# Fitting a minibinder to the helical face of a DUF2508 protein

The surface covered by the binder lay on the helices of a DUF2508 family protein from Bacillaceae. It consisted of a hydrophobic strip of alanine, valine, leucine and phenylalanine, bordered by charged side chains. The starting design was an 82-residue minibinder.

Target sequence: MLFKRKGYLRKQADQSLLQTLHELKDVWNKQKEIVERSVEPSGAVLAKLKVDEAKYFFLLKEAKRRKIRMG

Starting binder sequence: MSLEEQIDEIVDTAAEELGDPEFAEALKKKAKEYVKKYEPGKDPVEALLEILVKAMMEVESPDPISALEFFDVVVEVLKSKQ

Predicted starting complex, target first:
């Protein structure tokens, strides 16, 4: 029973980071669609695209470094 | 004000809001490396954004979810300097 709890807590931490990755990917994809549909996207819209992309890849790199697994 | 001085001001302001001086010092050091490769003629705000974003991606963080807040605060500080 005690050792089962340790594995459970690790899976919860991994799930939280993976959930954040999915959210960042979705935000980045939505911003790409805005830019793609825009005739003349503003500087602010283009800057947000760059930041959304950077946040996603930043967290992805950290997840890979921590060797996050589904099992 | 030079790009290096602007980087110091922007990052130090963000660090005060987030209470993360160690990440801020690493970010400033990395950003200044990219300033040396800065292409003249770009809009200064665009140059600072590119430099800071690229530098933030290279800095390691023991709490990467919290480090995401640095991206947002740096951008807000940069906008307020216009």
């Amino acid at each position: 029973m005690l050792f089962k709890r340790k594995g459970y807590l690790r899976k919860q931490a991994d799930q939280s980071l993976l959930q954040t990755l999915h959210e960042l990917k979705d935000v980045w994809n939505k911003q790409k669609e805005i830019v793609e549909r825009s005739v003349e996207p503003s500087g602010a819209v283009l800057a947000k695209l760059k930041v959304d992309e950077a946040k996603y890849f930043f967290l992805l790199k950290e997840a890979k470094r921590r060797k996050i697994r589904m099992g | 004000m030079s790009l290096e001085e602007q980087i110091d001001e922007i990052v130090d302001t963000a660090a005060e809001e987030l209470g993360d001086p160690e990440f801020a010092e690493a970010l400033k050091k990395k950003a200044k490396e990219y300033v040396k490769k800065y292409e003249p003629g770009k809009d200064p705000v665009e140059a600072l954004l590119e430099i800071l974003v690229k530098a933030m991606m290279e800095v390691e963080s023991p709490d990467p979810i919290s480090a995401l807040e640095f991206f947002d605060v740096v951008v807000e500080v940069l906008k307020s300097k216009q």

Nothing was measured at the bench; all structures and outcomes came from computational prediction.

Helix 3 of the binder laid L49 against target A47 and M57 against target A54. In the following loop, binder E60 formed a salt bridge with target R65. Helix 4 gathered P64, A67, L68 and F71 around target F58. Each mutant was made from the best design so far, called the incumbent, and compared with it. All mutations refer to the binder.

## V53L, E60S and P64D

The predicted verdict on V53L, E60S and P64D together was greatly reduced binding. Binder V53 had only grazed the target, but E60 had paired with target R65, and P64 had rested on target F58, L59, E62 and R66. The mutant could not be placed reliably. Losing a salt bridge and putting a carboxylate near target E62 were both plausible costs, although their effects could not be separated.

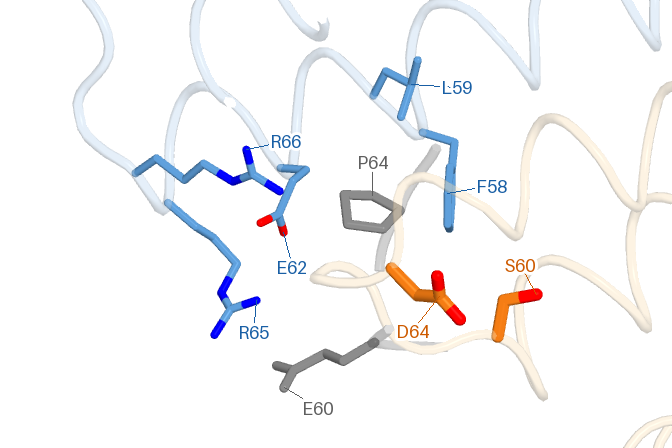
P64D and E60S, with old side chains in gray, new ones in orange, and target F58, L59, E62, R65 and R66 in blue. Only one of the repeated predictions is pictured each time, with dashes for its possible hydrogen bonds; only those that persist from model to model count as bonds in the text.

## P64L

When introduced into the starting binder, P64L impaired predicted binding. Proline had fitted against target F58 and L59, whereas leucine left the binding mode uncertain. Hydrophobicity alone was apparently insufficient: proline is compact and restrains the backbone, which may have suited the start of helix 4.

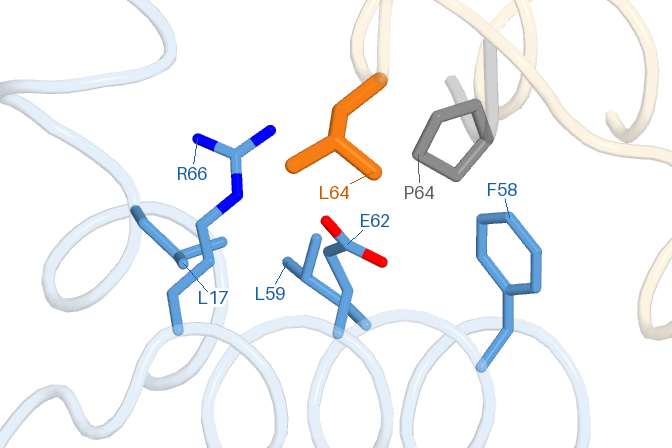
P64L with target L17, F58, L59, E62 and R66.

## S61T

Compared with the incumbent, S61T produced tighter predicted binding. The loop serine had made only glancing contact with target F58, E62 and R66. Threonine packed on target F58 and had a backbone hydrogen bond with target R65. Its added methyl group probably extended the nonpolar contact while preserving a hydroxyl.

Elsewhere, binder E50 gained a salt bridge with target K50, and binder V53 and M56 settled onto target V51 and F58, respectively. Binder F71 drew away from target A54 and K55. This mutant became the incumbent.

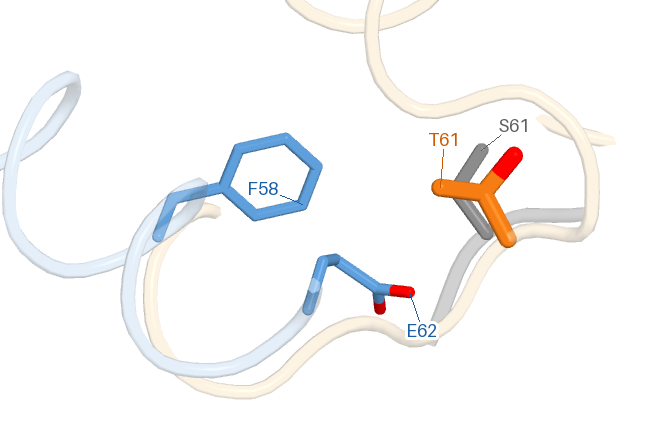
S61T with target F58 and E62.

## V59A

The computed verdict on V59A was essentially unchanged binding. Both side chains merely brushed target F58 and E62, so trimming this loop residue sacrificed little packing. Binder T61 gained a backbone hydrogen bond with target R66 without evident benefit, and valine stayed.

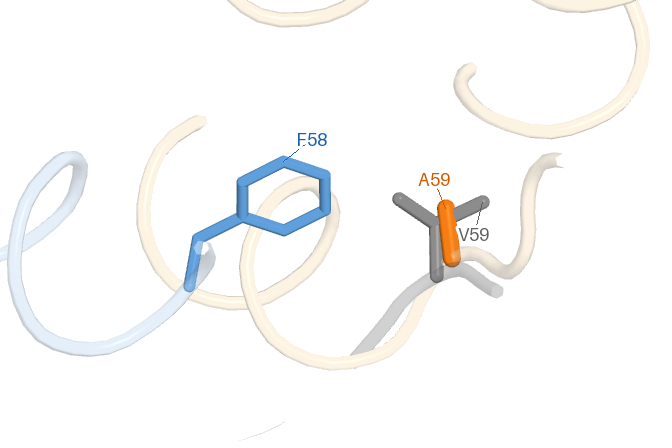
V59A with target F58.

## L68Q

When introduced into the incumbent, L68Q severely impaired predicted binding. From helix 4, leucine had packed among target L24, K55, F58 and L59; with glutamine, no dependable complex emerged. Burying an amide strips away its water, a cost that this largely nonpolar patch probably could not repay.

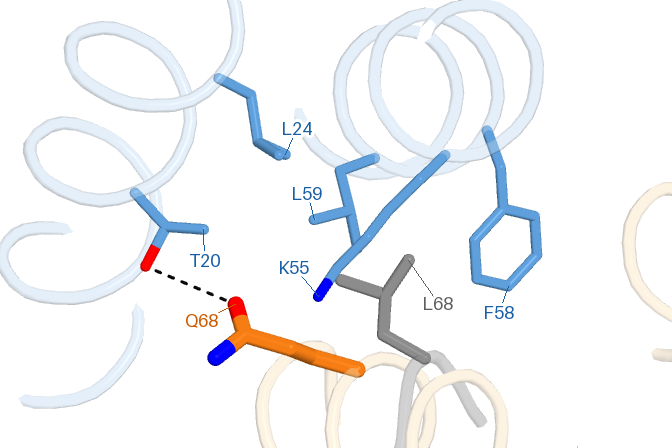
L68Q with target T20, L24, K55, F58 and L59.

## E16K

Relative to the incumbent, E16K produced roughly equivalent predicted binding. Neither residue at this helix 1 position made a lasting contact with the target, which probably explained why even a charge reversal mattered little. It was not retained.

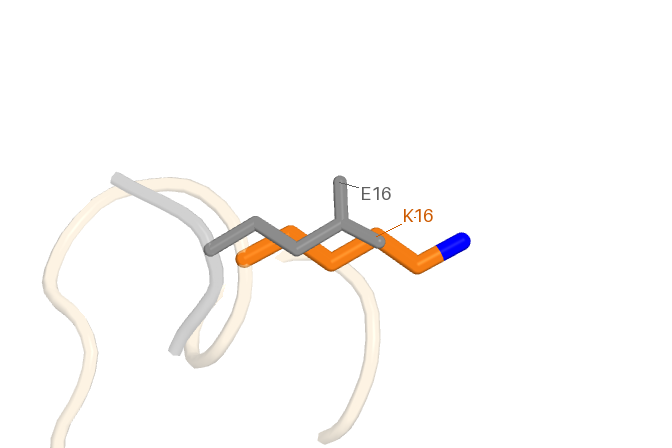
E16K, with no target residue near enough to draw.

## F71H

The predicted verdict on F71H was sharply reduced binding. In the incumbent, this helix 4 phenylalanine only skimmed target V51 and K55. Histidine did pack against target K55 and F58, but binder V53 lost its hold on target V51 and A54, and binder M56 left target F58. Phenylalanine may therefore have supported the placement of helix 3 in a way that the smaller, more polar ring could not.

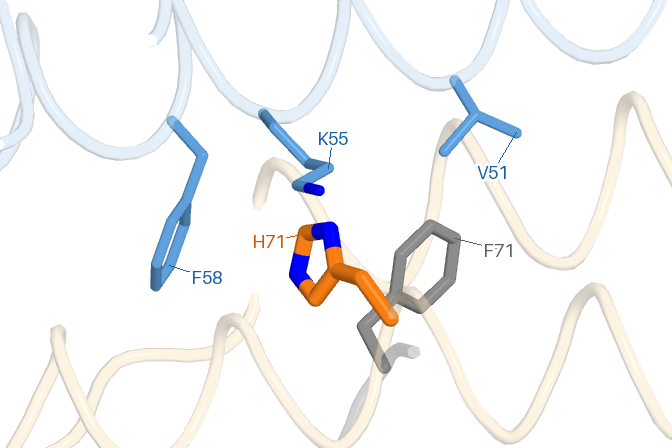
F71H with target V51, K55 and F58.

## M57E

When introduced into helix 3, M57E had no appreciable effect on predicted binding. Glutamate lay against target A54 as methionine had, suggesting that the methylene groups common to both sufficed. Binder E60 gained packing on target R65, and binder T61 a backbone hydrogen bond with target R66, but the incumbent stood.

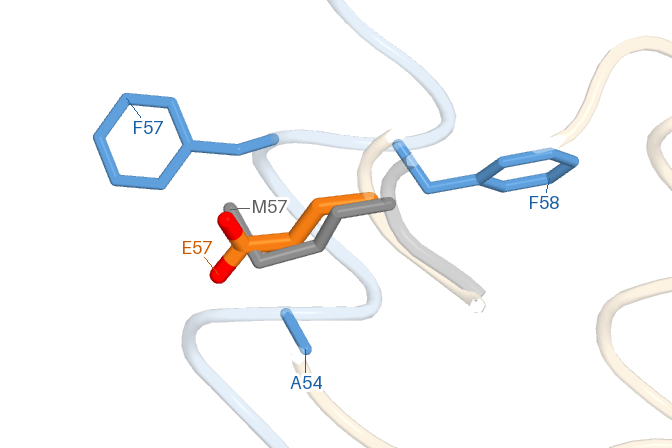
M57E with target A54, F57 and F58.

## E60W, P62L and L68I

Compared with the incumbent, E60W, P62L and L68I together produced much looser predicted binding. Binder E60 and P62 had lightly touched target E62 and R66, respectively, while L68 had occupied the hydrophobic patch. The mutant had no well-defined position on the target. Bulkier loop residues or isoleucine's branching near the backbone might have spoiled the fit, but no single mutation could be blamed.

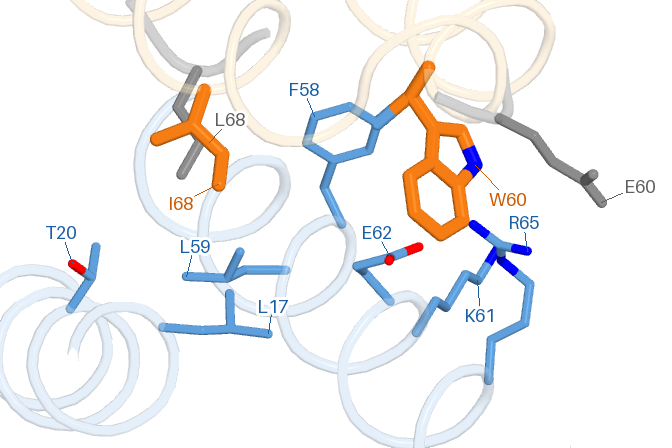
L68I and E60W with target L17, T20, F58, L59, K61, E62 and R65.

## P64A

The modelled verdict on P64A was reduced binding. Alanine kept proline's contacts with target F58 and E62 but lost target L59, which binder I65 now reached. Since both alanine and the larger leucine fared worse, proline's ring shape or backbone restraint seemed more important than size alone.

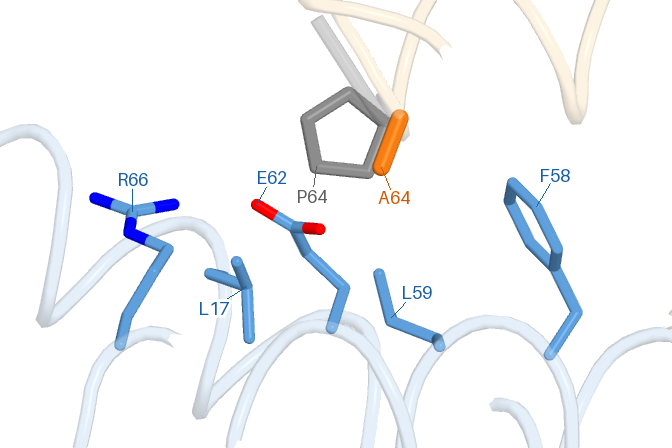
P64A with target L17, F58, L59, E62 and R66.

## V53T

When introduced into the incumbent, V53T improved predicted binding. Valine had packed from helix 3 onto target V51 and A54; threonine kept these and added target K50. It has nearly the same shape but exchanges a methyl for a hydroxyl, which may have suited the boundary between nonpolar surface and lysine.

Binder M57 also gained packing on target F57, binder E60 on target R65, and binder T61 formed a backbone hydrogen bond with target E62. V53T was carried forward alongside S61T.

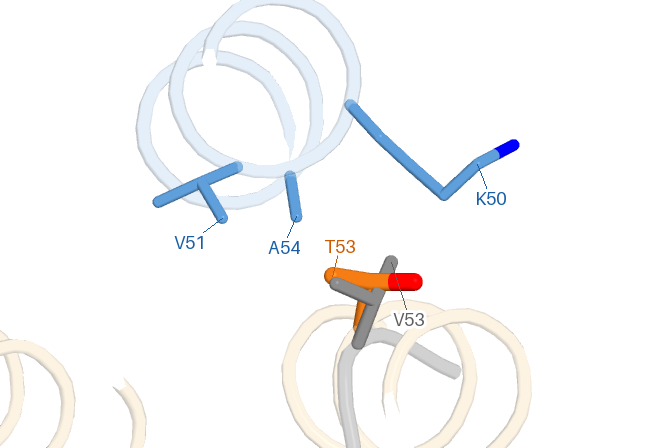
V53T with target K50, V51 and A54.

## M56L, P62D and I65L

Against the incumbent, M56L, P62D and I65L together produced tighter predicted binding. In helix 3, M56 had packed only on target F58, whereas leucine also covered target A54 and K55. In helix 4, I65 had rested on target T20, whereas leucine also reached target S16, L17 and L59. Binder D62 kept proline's backbone hydrogen bond with target R66, and binder M57 gained one with target K61.

The leucines may have matched the surface better, and aspartate may have complemented the nearby arginine. The gain belonged to the set, and all three mutations entered the incumbent.

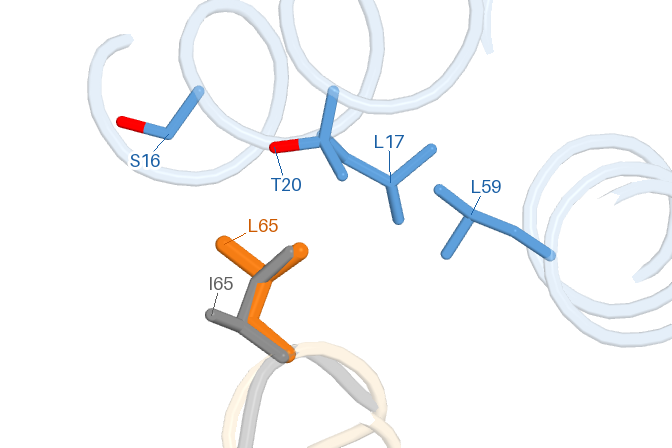
I65L with target S16, L17, T20 and L59.

## L49N, M57I and D62P

The computed verdict on L49N, M57I and D62P together was greatly reduced binding. Binder N49 preserved packing on target A47 and K50. Binder I57 lay against target A54 and K61 but lost target F57 and the backbone hydrogen bond with K61. The restored proline scarcely reached target R66, giving up the hydrogen bond there.

Binder L56 also left target A54, K55 and F58, while binder F71 moved onto target V51, A54 and K55. This suggested a shifted interface, although this mutant alone could not identify the cause.

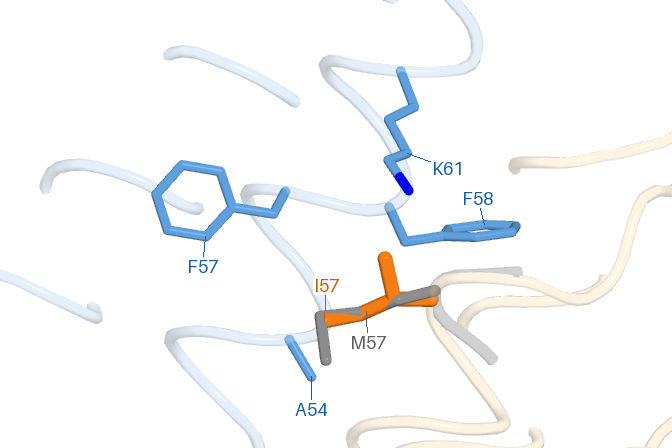
M57I with target A54, F57, F58 and K61.

## E76S

When introduced into helix 4, E76S had essentially no effect on predicted binding. Neither glutamate nor serine engaged the target consistently, so the charge appeared dispensable. The incumbent was kept.

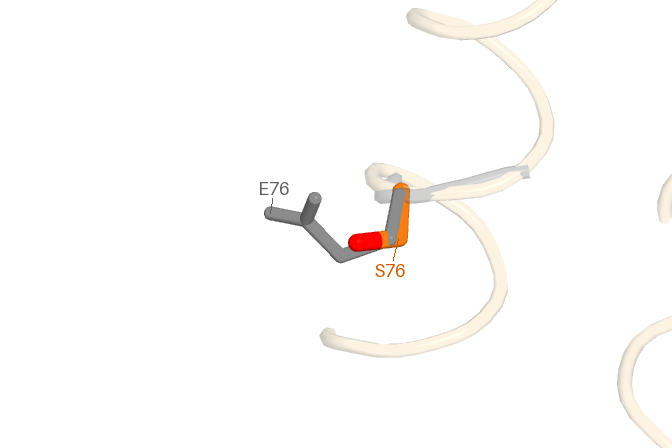
E76S, with no target residue close enough to show.

## L49N

Compared with the incumbent, L49N alone produced about equivalent predicted binding. Leucine had packed on target A47 and K50; asparagine stayed against A47 and hydrogen-bonded to its backbone. That bond may have offset the lost packing, including that of binder L68 on target L24. The mutation was not adopted, but by itself it could not account for the earlier triple mutant's decline.

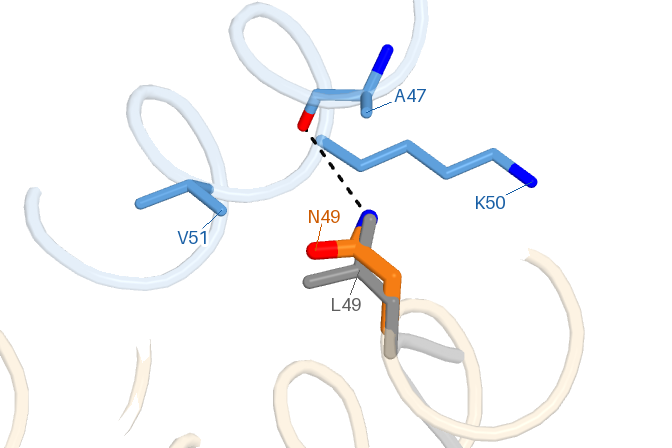
L49N with target A47, K50 and V51.

## E50Q

The predicted verdict on E50Q was practically unchanged binding. Although this helix 3 glutamate had once formed a salt bridge with target K50, it now made only marginal contact, as did glutamine. Removing the charge seemed to cost little, and the incumbent remained.

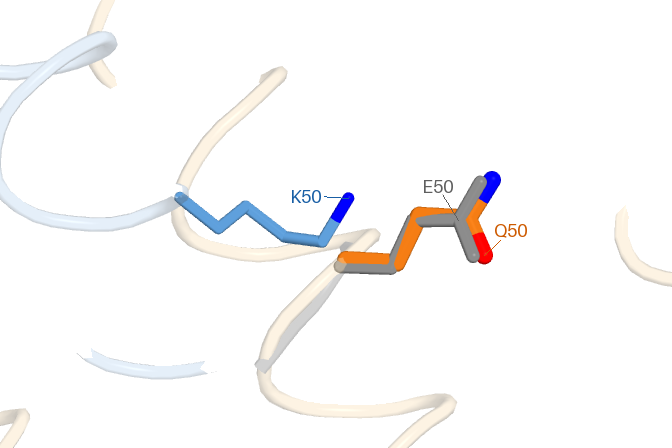
E50Q with target K50.

## L68Q in the updated binder

When introduced into this later incumbent, L68Q again severely impaired predicted binding. This time the contacts could be read: glutamine packed on target K55 and F58 and hydrogen-bonded to the K55 backbone, but lost leucine's contacts with target L24 and L59. The hydrogen bond was apparently poor compensation for hydrophobic packing here.

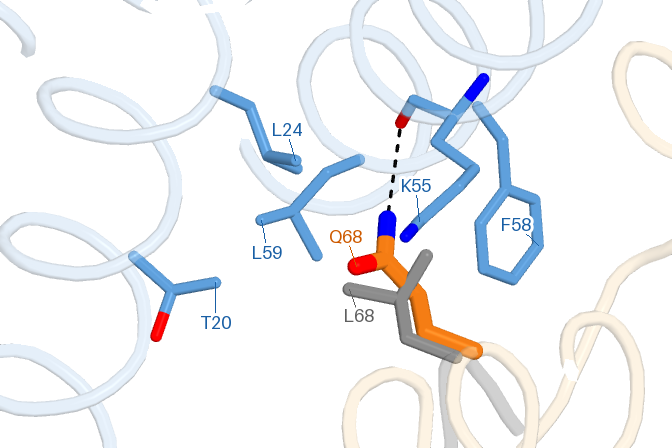
L68Q with target T20, L24, K55, F58 and L59.

## E9S, L49N and M57I

Relative to the incumbent, E9S, L49N and M57I together produced similar predicted binding and were not retained. Binder position 9, in helix 1, had no persistent target contact before or after. Binder N49 again bonded to the backbone of target A47, and I57 preserved methionine's contacts with target A54, F57 and K61. Binder T53 lost packing on target K50, and binder L68 on target L24.

Tolerance of L49N with M57I pointed to D62P as the likely liability in the earlier combination, although that reversal was never tested alone.

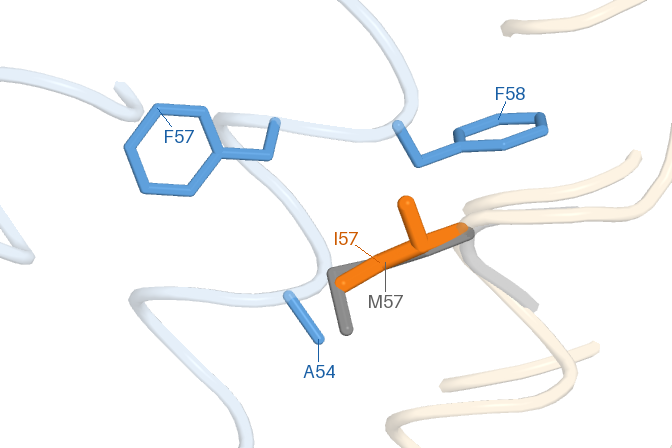
M57I with target A54, F57 and F58.

## M57A, E60Y and L68Y

The modelled verdict on M57A, E60Y and L68Y together was greatly reduced binding, with no trustworthy arrangement of the complex. Alanine shortened a side chain that had reached target A54 and F57, and E60Y removed the charge paired with target R65. L68Y put a large, polar-tipped ring where leucine had fitted among target L24, K55, F58 and L59. The sensitivity of that position made L68Y a suspect, but its share was unresolved.

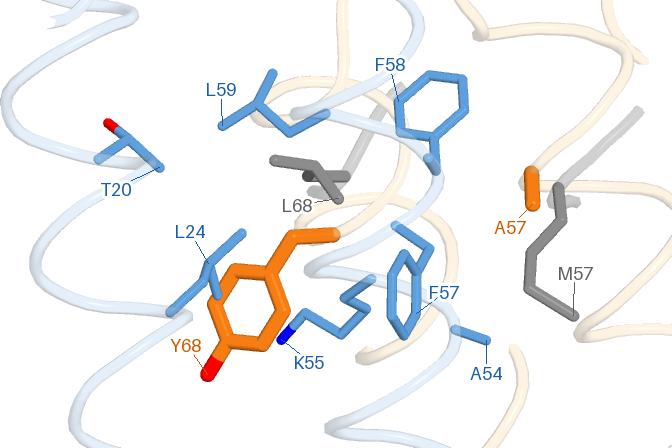
L68Y and M57A, laid onto the earlier design's pose, with target T20, L24, A54, K55, F57, F58 and L59.

## The design carrying V53T, M56L, S61T, P62D and I65L

The best design combined these five mutations. Its predicted binding was far better than that of the starting binder, and its interface was modelled with confidence.

Final binder sequence: MSLEEQIDEIVDTAAEELGDPEFAEALKKKAKEYVKKYEPGKDPVEALLEILTKALMEVETDDPLSALEFFDVVVEVLKSKQ

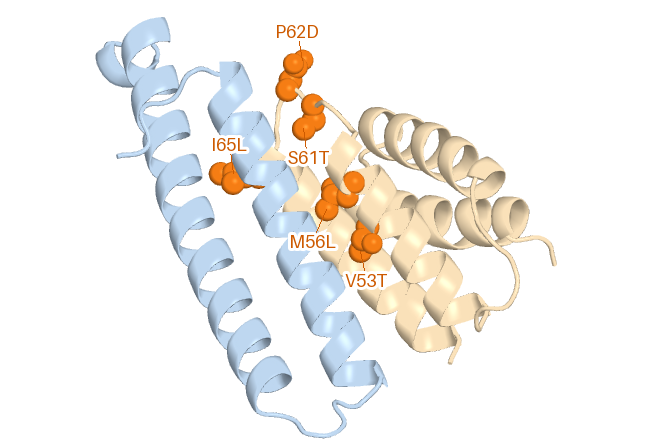
The final complex, with the target in pale blue, the binder in pale orange, and side chains that differ from the start as orange spheres.

## What this target asked of a binder

The predictions favored close nonpolar packing around target F58, supplied by binder L56, T61, P64, A67 and L68. Single mutations supported leucine at 68, proline at 64 and threonine at both 61 and 53, the latter beside target K50 and V51. They also supported phenylalanine at 71, despite its scant direct contact. Leucines at 56 and 65 broadened the packing and were favored as a group with aspartate at 62.

Along the rim, the favored design paired binder E60 and D72 with target R65 and K55, and made backbone hydrogen bonds with target K61 and R66, although neither salt bridge was tested in isolation. Binder positions 9, 16, 49, 50, 57, 59 and 76 each accepted change without clear gain.

The predictions argued against glutamine at 68, histidine at 71, replacing the proline at 64 and, less directly, restoring proline at 62. They allowed polar side chains at the edge of the interface, but favored hydrophobic ones of the appropriate shape at its center.